User: The target is the probable flagellum biosynthesis repressor FlbT from Rhodopseudomonas palustris: MPLRVELKPFERIVIGQSVITNSDTRTTFLIDGDAPILREKDILTAETANTPVKRIYLCVQMMYLQNDIPAYQDLYLGFIKELIEAVPSFRETIEATSNHILSGNLYKALRELRPLIKREEELLSR

The starting binder is a nanobody: QVQLVETGGGLVQPGGSLRLSCTASGFFFFAAAMNWVRQAPGKGLEWLSGINGSGGSTYYADSVKGRFTISRDNAKNTLYLQMNSLQPDDTAVYFCAKNNPLQWNYFGLDAIDIWGQGTQVTVSS

This is the structural model for those sequences.
Amino acid sequence: MPLRVELKPFERIVIGQSVITNSDTRTTFLIDGDAPILREKDILTAETANTPVKRIYLCVQMMYLQNDIPAYQDLYLGFIKELIEAVPSFRETIEATSNHILSGNLYKALRELRPLIKREEELLSR
Amino acid sequence: QVQLVETGGGLVQPGGSLRLSCTASGFFFFAAAMNWVRQAPGKGLEWLSGINGSGGSTYYADSVKGRFTISRDNAKNTLYLQMNSLQPDDTAVYFCAKNNPLQWNYFGLDAIDIWGQGTQVTVSS
């Protein structure tokens, strides 16, 4: 099923290996295909991924954007081990994330991690 | 803070080889596209090579293609440049450079946001 995308003025989106910046008006379009797609608001950078869950997200994001699970698999496994040792209650979500990665559903893995980032923020704000 | 520290420069005879290293800190190296750039005496900056975050895609300027090899070790946060068949006109300061965050697959001087301090390579008989 094609993905429907609506972009606000000047909103950026990654499609495949390209960053697209919308013009000064709202735009709507459909995307067919299997290229990676992430809105700018869903992208973490090497500098902004400043927590354990965010670095796991960044790792999966790189698997997705570069279509290269093997290059990042050992880093991912090390990061999740450290997280689960520190916060055992996050294990169930990490296991679901890992199952999505194993099945090749990298966008679903990222979606699984988004609520976990929020839970982590709540812990760090106490 | 983001830091890039180059090592491995020095004096080498024509036809020789050197391997440059660049150690990164202050950011997650595995997510950053990286470059090597040089500046010969009295010359401008010359982009030499680039590599994406995974290391799966590498790019080279025509002037060094076939002689230089870029690589990375994400477990050690280290970027490498293997330089073979060096000639006197390869004499320059060599810089490790990091792309800005959204340019993981575009390369050139205008993609770079953070530079190392450089390491001198001198090719002389």
């Amino acid at each position: 099923m094609p993905l429907r995308v609506e972009l606000k003025p000047f909103e950026r989106i990654v499609i495949g290996q390209s960053v697209i910046t919308n013009s000064d008006t709202r735009t709507t379009f459909l995307i067919d295909g299997d290229a990676p797609i992430l809105r700018e608001k869903d992208i973490l950078t090497a500098e902004t991924a400043n927590t354990p869950v965010k670095r796991i997200y960044l790792c999966v994001q790189m698997m997705y954007l570069q279509n290269d699970i093997p290059a990042y698999q050992d880093l991912y496994l090390g990061f999740i081990k450290e997280l689960i040792e520190a916060v055992p209650s996050f294990r169930e979500t990490i296991e679901a994330t890992s199952n999505h990665i194993l099945s090749g559903n990298l966008y679903k893995a990222l979606r699984e991690l988004r609520p976990l980032i929020k839970r982590e923020e709540e812990l760090l704000s106490r | 803070q983001v830091q890039l520290v180059e090592t491995g420069g020095g004096l080498v005879q024509p036809g020789g080889s050197l391997r440059l290293s660049c150690t990164a800190s202050g950011f997650f190296f595995f997510a950053a596209a990286m470059n090597w750039v040089r500046q010969a005496p009295g010359k401008g900056l010359e982009w030499l090579s680039g590599i994406n975050g995974s290391g799966g895609s590498t790019y080279y300027a025509d002037s060094v293609k076939g002689r230089f090899t870029i690589s990375r070790d994400n477990a050690k946060n280290t970027l490498y440049l293997q330089m073979n068949s060096l000639q006197p006109d390869d004499t320059a300061v060599y810089f490790c450079a990091k792309n800005n965050p959204l340019q993981w697959n575009y390369f050139g001087l205008d993609a770079i946001d953070i530079w190392g301090q450089g390491t001198q390579v001198t090719v002389s008989s």

Where do they meet?

Model: The site includes a largely hydrophobic helical surface of FlbT (Leu58, Met62, Tyr72, Phe79), a loop carrying Ala46 and Glu47, and strands around Gln17. Numbering is sequential along each chain, with no antibody scheme. Every structure and binding outcome here comes from computation rather than experiment.

User: Does the binder mutation A32N improve complementarity with the target?

Model: No, predicted binding worsens greatly. Ala32 in CDR1 has no steady target contact, yet the candidate has no reliable placement. Asparagine may disturb the loop, but the contacts don't explain it.

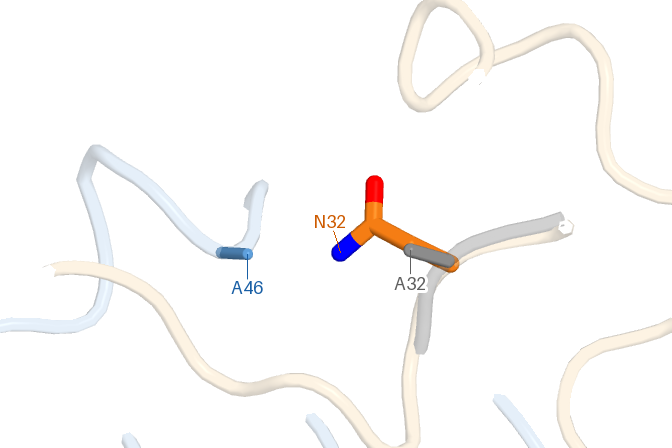
A32N with target Ala46; close-ups show the old side chain gray, the new one orange and target residues blue. These views use one predicted model apiece and draw its polar contacts as dashes; the text counts only contacts that most of the models share.

User: Does F28N confer improved recognition?

Model: No, predicted recognition worsens sharply. Binder Phe28 shares a backbone hydrogen bond with target Ala46 and rests against Ala46, Ala49, Arg55 and Leu58. Asparagine yields no convincing complex, perhaps being too polar for this patch.

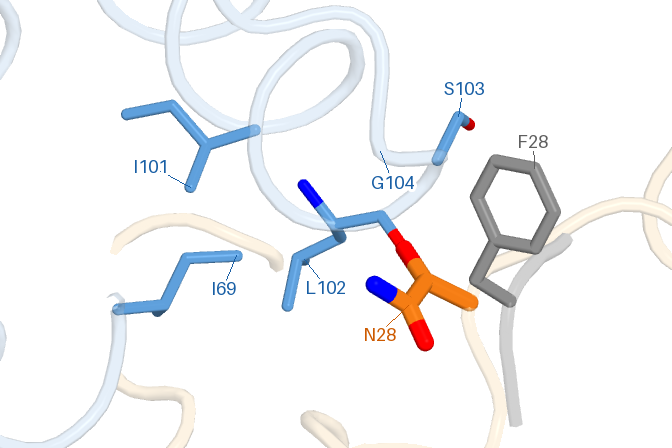
F28N, with the old binder overlaid on the new pose, and target Ile69, Ile101 and Leu102.

User: Is N105T likely to strengthen binding?

Model: Yes, the prediction improves, making this the best design so far. Asn105 in CDR3 touches and hydrogen-bonds to target Gln17. Threonine keeps the packing and bonds to that residue's backbone, which may be a steadier partner for its short side chain.

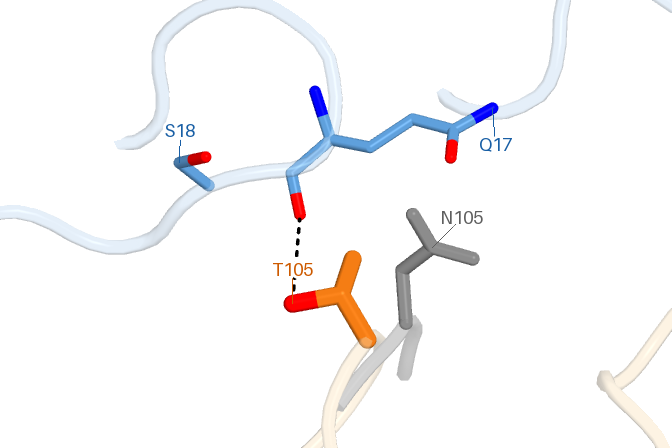
N105T with target Gln17 and Ser18.

User: With Thr105 in place, would you estimate that F28N strengthens, weakens or preserves binding?

Model: Weakens it greatly, by this estimate. Giving up the ring's contacts around target Leu58 again leaves the binder's position uncertain.

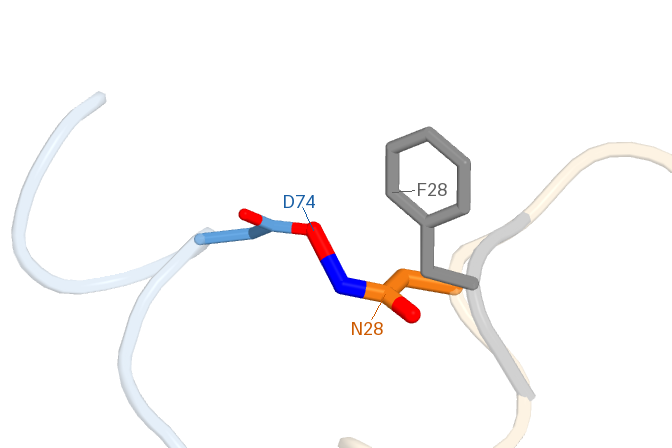
F28N, with the old binder overlaid on the new pose, and target Asp74.

User: Does G53S improve the fit?

Model: No, modelled binding is about unchanged, so Gly53 stays in CDR2. Glycine hydrogen-bonds to target Tyr72 through its backbone, and serine also bonds to Tyr72, plausibly an even exchange. Elsewhere, binder Trp104 gains contact with target Gln17, while binder Ala31 loses target Ala46.

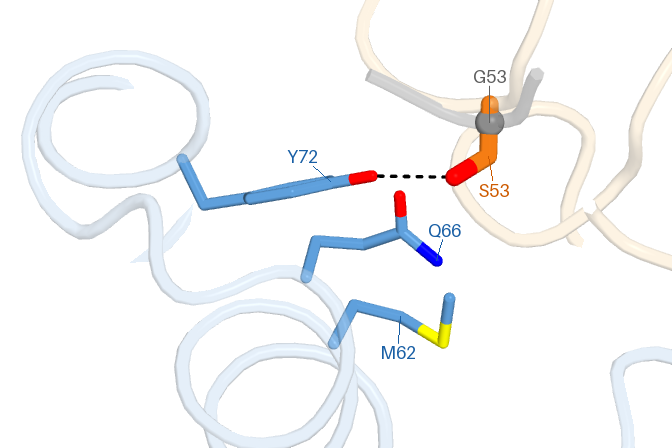
G53S with target Met62, Gln66 and Tyr72.

User: Does F30M improve recognition?

Model: No, computed recognition worsens. Binder Phe30 nestles among target Leu58, Cys59, Met62, Tyr72, Leu75 and Phe79, its backbone bonding to Tyr72. Methionine retains only Cys59, Leu75 and Phe79, and among other shifts, binder Ser54 loses its backbone bond to target Tyr72. A flexible chain probably fills this pocket less well than a ring.

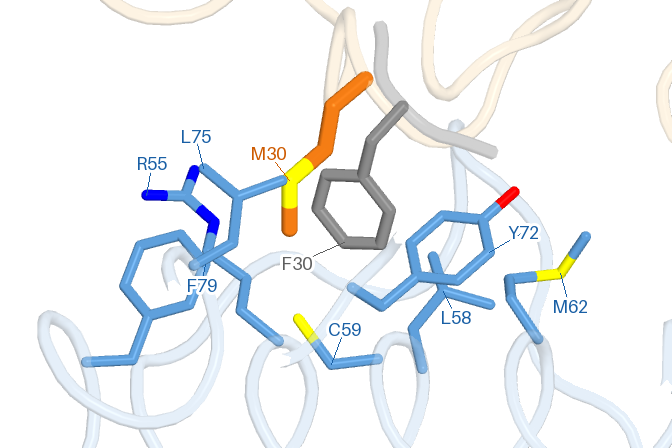
F30M with target Leu58, Cys59, Met62, Tyr72, Leu75 and Phe79.

User: Is F28I likely to strengthen binding?

Model: Yes, likely, and it joins N105T in the best design so far. Isoleucine keeps the backbone bond to target Ala46 and the packing against Ala46, Arg55 and Leu58, dropping Ala49. A compact hydrophobic group may fit better, though no new contact accounts for the gain.

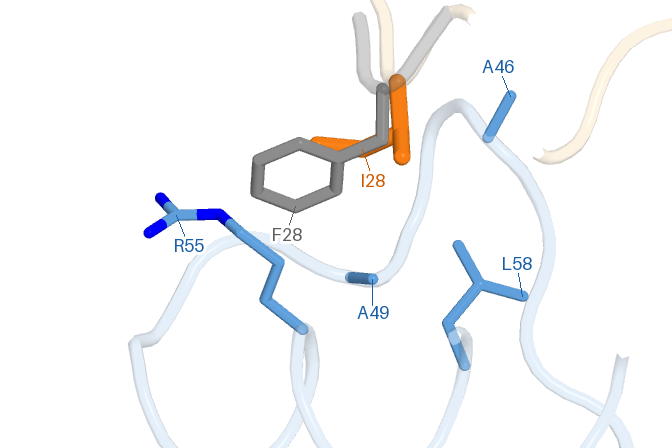
F28I with target Ala46, Ala49, Arg55 and Leu58.

User: What is your best estimate of how K98R affects binding?

Model: It weakens it severely, by this estimate. Lys98 in CDR3 forms a salt bridge with target Glu47, whereas arginine gives no dependable complex. The charge is conserved, so size or geometry probably matters.

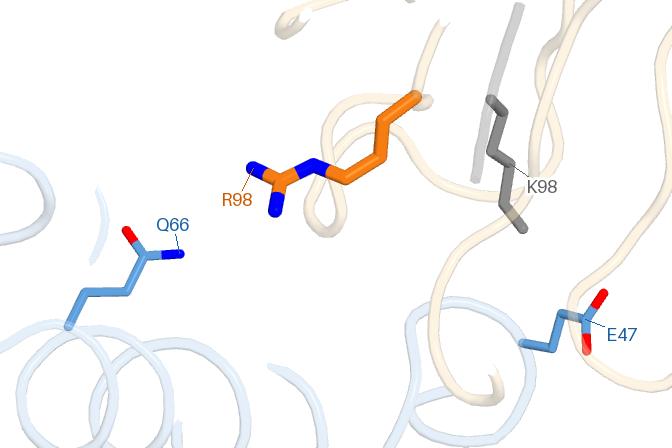
K98R with target Glu47 and Gln66.

User: Does L102M improve complementarity?

Model: No, predicted binding stays about level, and binder Leu102 remains. Leucine touches target Val19, while methionine reaches Arg12 and Ile43 instead, and binder Pro101 loses target Glu47. These changes may cancel out.

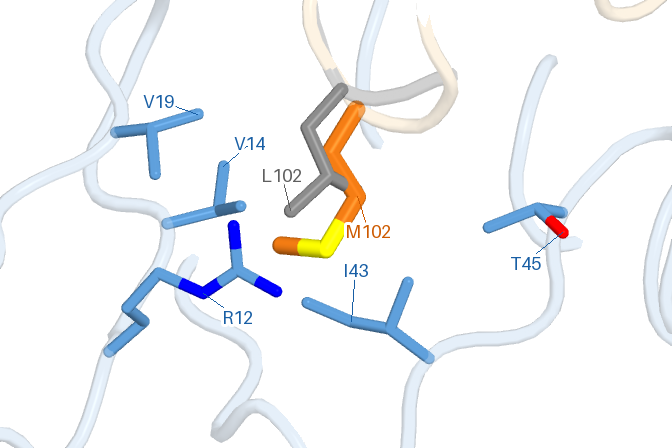
L102M with target Arg12, Val19 and Ile43.

User: Does N52Q confer improved recognition?

Model: Yes, modelled recognition improves, and the mutation is carried forward. Asn52 in CDR2 lies against target Gln66, while glutamine only grazes Gln17 and Gln66. Binder Ser54 also loses its hydrogen bond to target Asp68, so the contacts leave the gain unexplained.

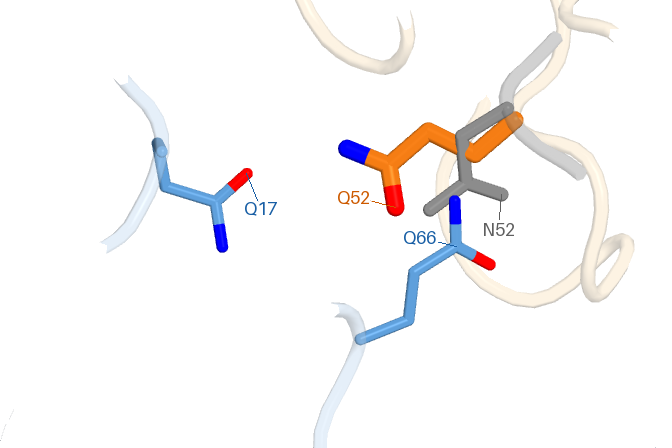
N52Q with target Gln17 and Gln66.

User: Is A31F likely to strengthen binding?

Model: No, it is expected to weaken it greatly. Binder Ala31 sits against target Ala46, Leu58 and Met62. With phenylalanine, no trustworthy arrangement emerges, suggesting too little room for a ring.

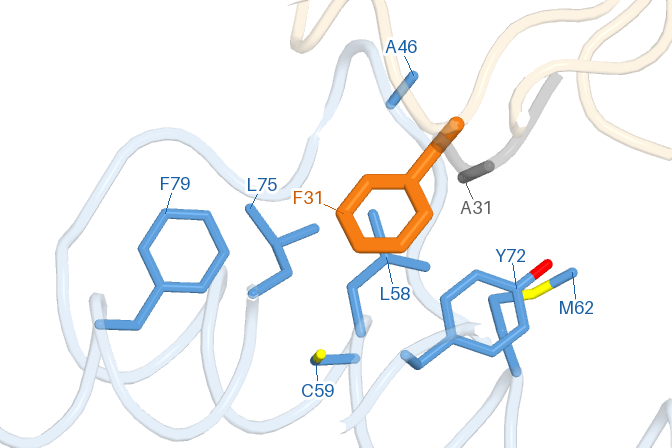
A31F with target Ala46, Leu58 and Met62.

User: Would you expect T105N to strengthen, weaken or preserve binding?

Model: Weaken it greatly, by this estimate. Asparagine still touches and bonds to target Gln17, but threonine's bond to the backbone is gone. Binder Phe30 and Ser54 also lose backbone bonds to target Tyr72 and Gln66, respectively, so threonine may help seat the whole interface.

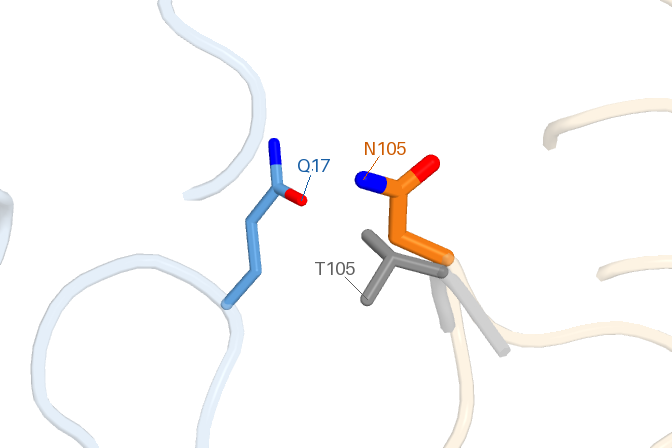
T105N with target Gln17.

User: Does F27M improve the fit at the interface?

Model: No, computed binding is far worse. Binder Phe27 leans on target Ala46, and the methionine candidate cannot be placed reliably. The ring may also support CDR1's shape.

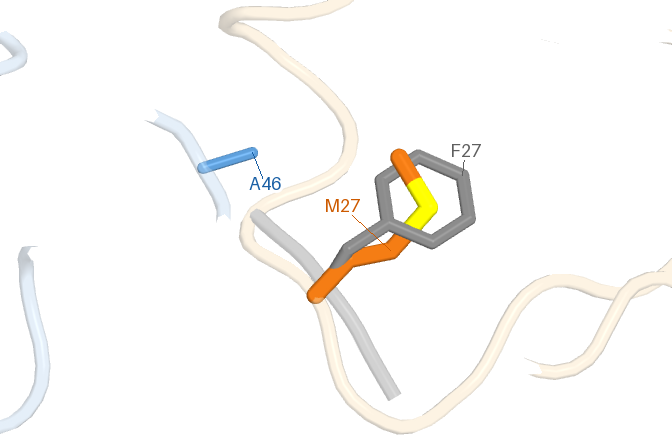
F27M with target Ala46.

User: Does I28T improve recognition of FlbT?

Model: No, predicted recognition falls steeply. Binder Ile28 contacts target Ala46, Arg55 and Leu58, while threonine gives no well-defined complex. It is branched like isoleucine but smaller and polar, which, together with F28N, suggests this position needs hydrophobic bulk.

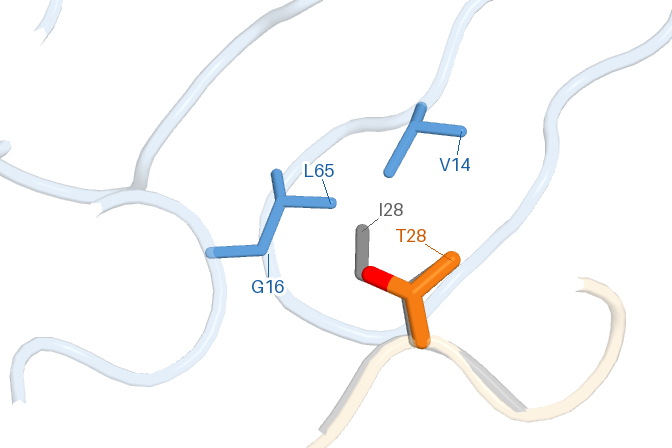
I28T, with the old binder overlaid on the new pose, and target Val14, Gly16 and Leu65.

User: Is S54R likely to strengthen binding?

Model: No, the prediction is much weaker binding. Binder Ser54 lies against target Tyr72, bonding to Gln66 and Tyr72 through its backbone and to Gln66 through its hydroxyl. Arginine leaves the placement unresolved, probably because it is too large for that arrangement.

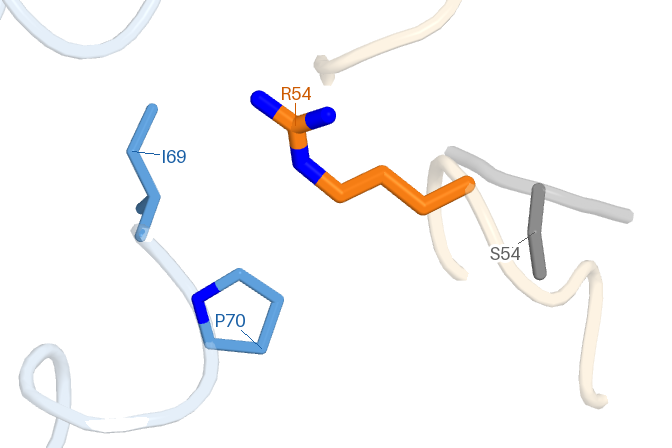
S54R, with the old binder overlaid on the new pose, and target Ile69 and Pro70.

User: By your best estimate, does F30Y strengthen, weaken or preserve binding?

Model: Weakens it greatly, by this estimate. Tyrosine keeps most of phenylalanine's contacts and adds hydrogen bonds to the backbones of target Arg55 and Cys59, but loses Met62. Binder Ser54 also loses its bonds to target Gln66, and binder Leu102 leaves target Val19. Accommodating a hydroxyl in this hydrophobic pocket may shift the binder at a cost the new bonds cannot repay.

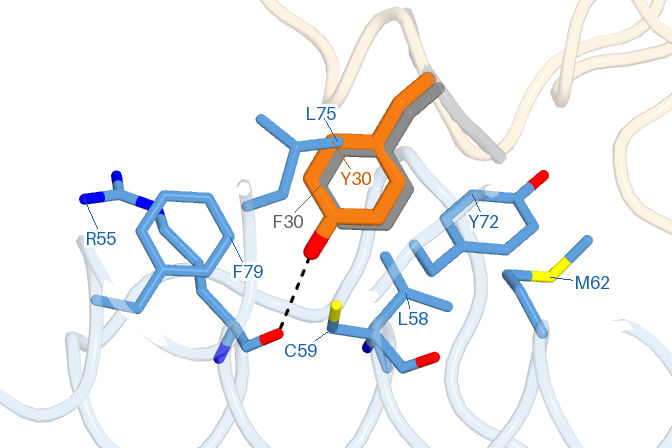
F30Y with target Arg55, Cys59, Met62 and Tyr72.

User: Which design is best overall?

Model: The one carrying F28I/N52Q/N105T: QVQLVETGGGLVQPGGSLRLSCTASGFIFFAAAMNWVRQAPGKGLEWLSGIQGSGGSTYYADSVKGRFTISRDNAKNTLYLQMNSLQPDDTAVYFCAKNNPLQWTYFGLDAIDIWGQGTQVTVSS

Its predicted binding is far better than the starting nanobody's, with moderate confidence in the modelled interface.

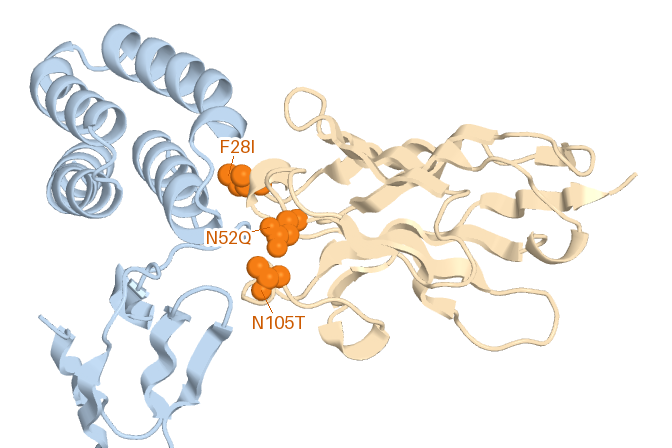
The whole final complex, with the target pale blue, the binder pale orange and the F28I/N52Q/N105T side chains as orange spheres.

User: What does this target want from a binder?

Model: The predictions favor a hydrophobic CDR1: phenylalanine at 27, isoleucine at 28 against target Leu58, phenylalanine at 30 in the helical pocket, and small alanines at 31 and 32. In CDR2 they favor glutamine at 52, for unclear reasons, and serine at 54 bonding to target Gln66 and Tyr72. In CDR3 they favor lysine at 98 opposite target Glu47 and threonine at 105 on the backbone of target Gln17. Binder Trp104 covers target Val14, Ile43, Met62 and Leu65, though no candidate varies it.

Binder positions 53 and 102 tolerate serine and methionine, respectively, without gain. The predictions argue against polar residues at 28, methionine at 27 or 30, tyrosine at 30, and the larger side chains tried at 31, 32, 54 and 98.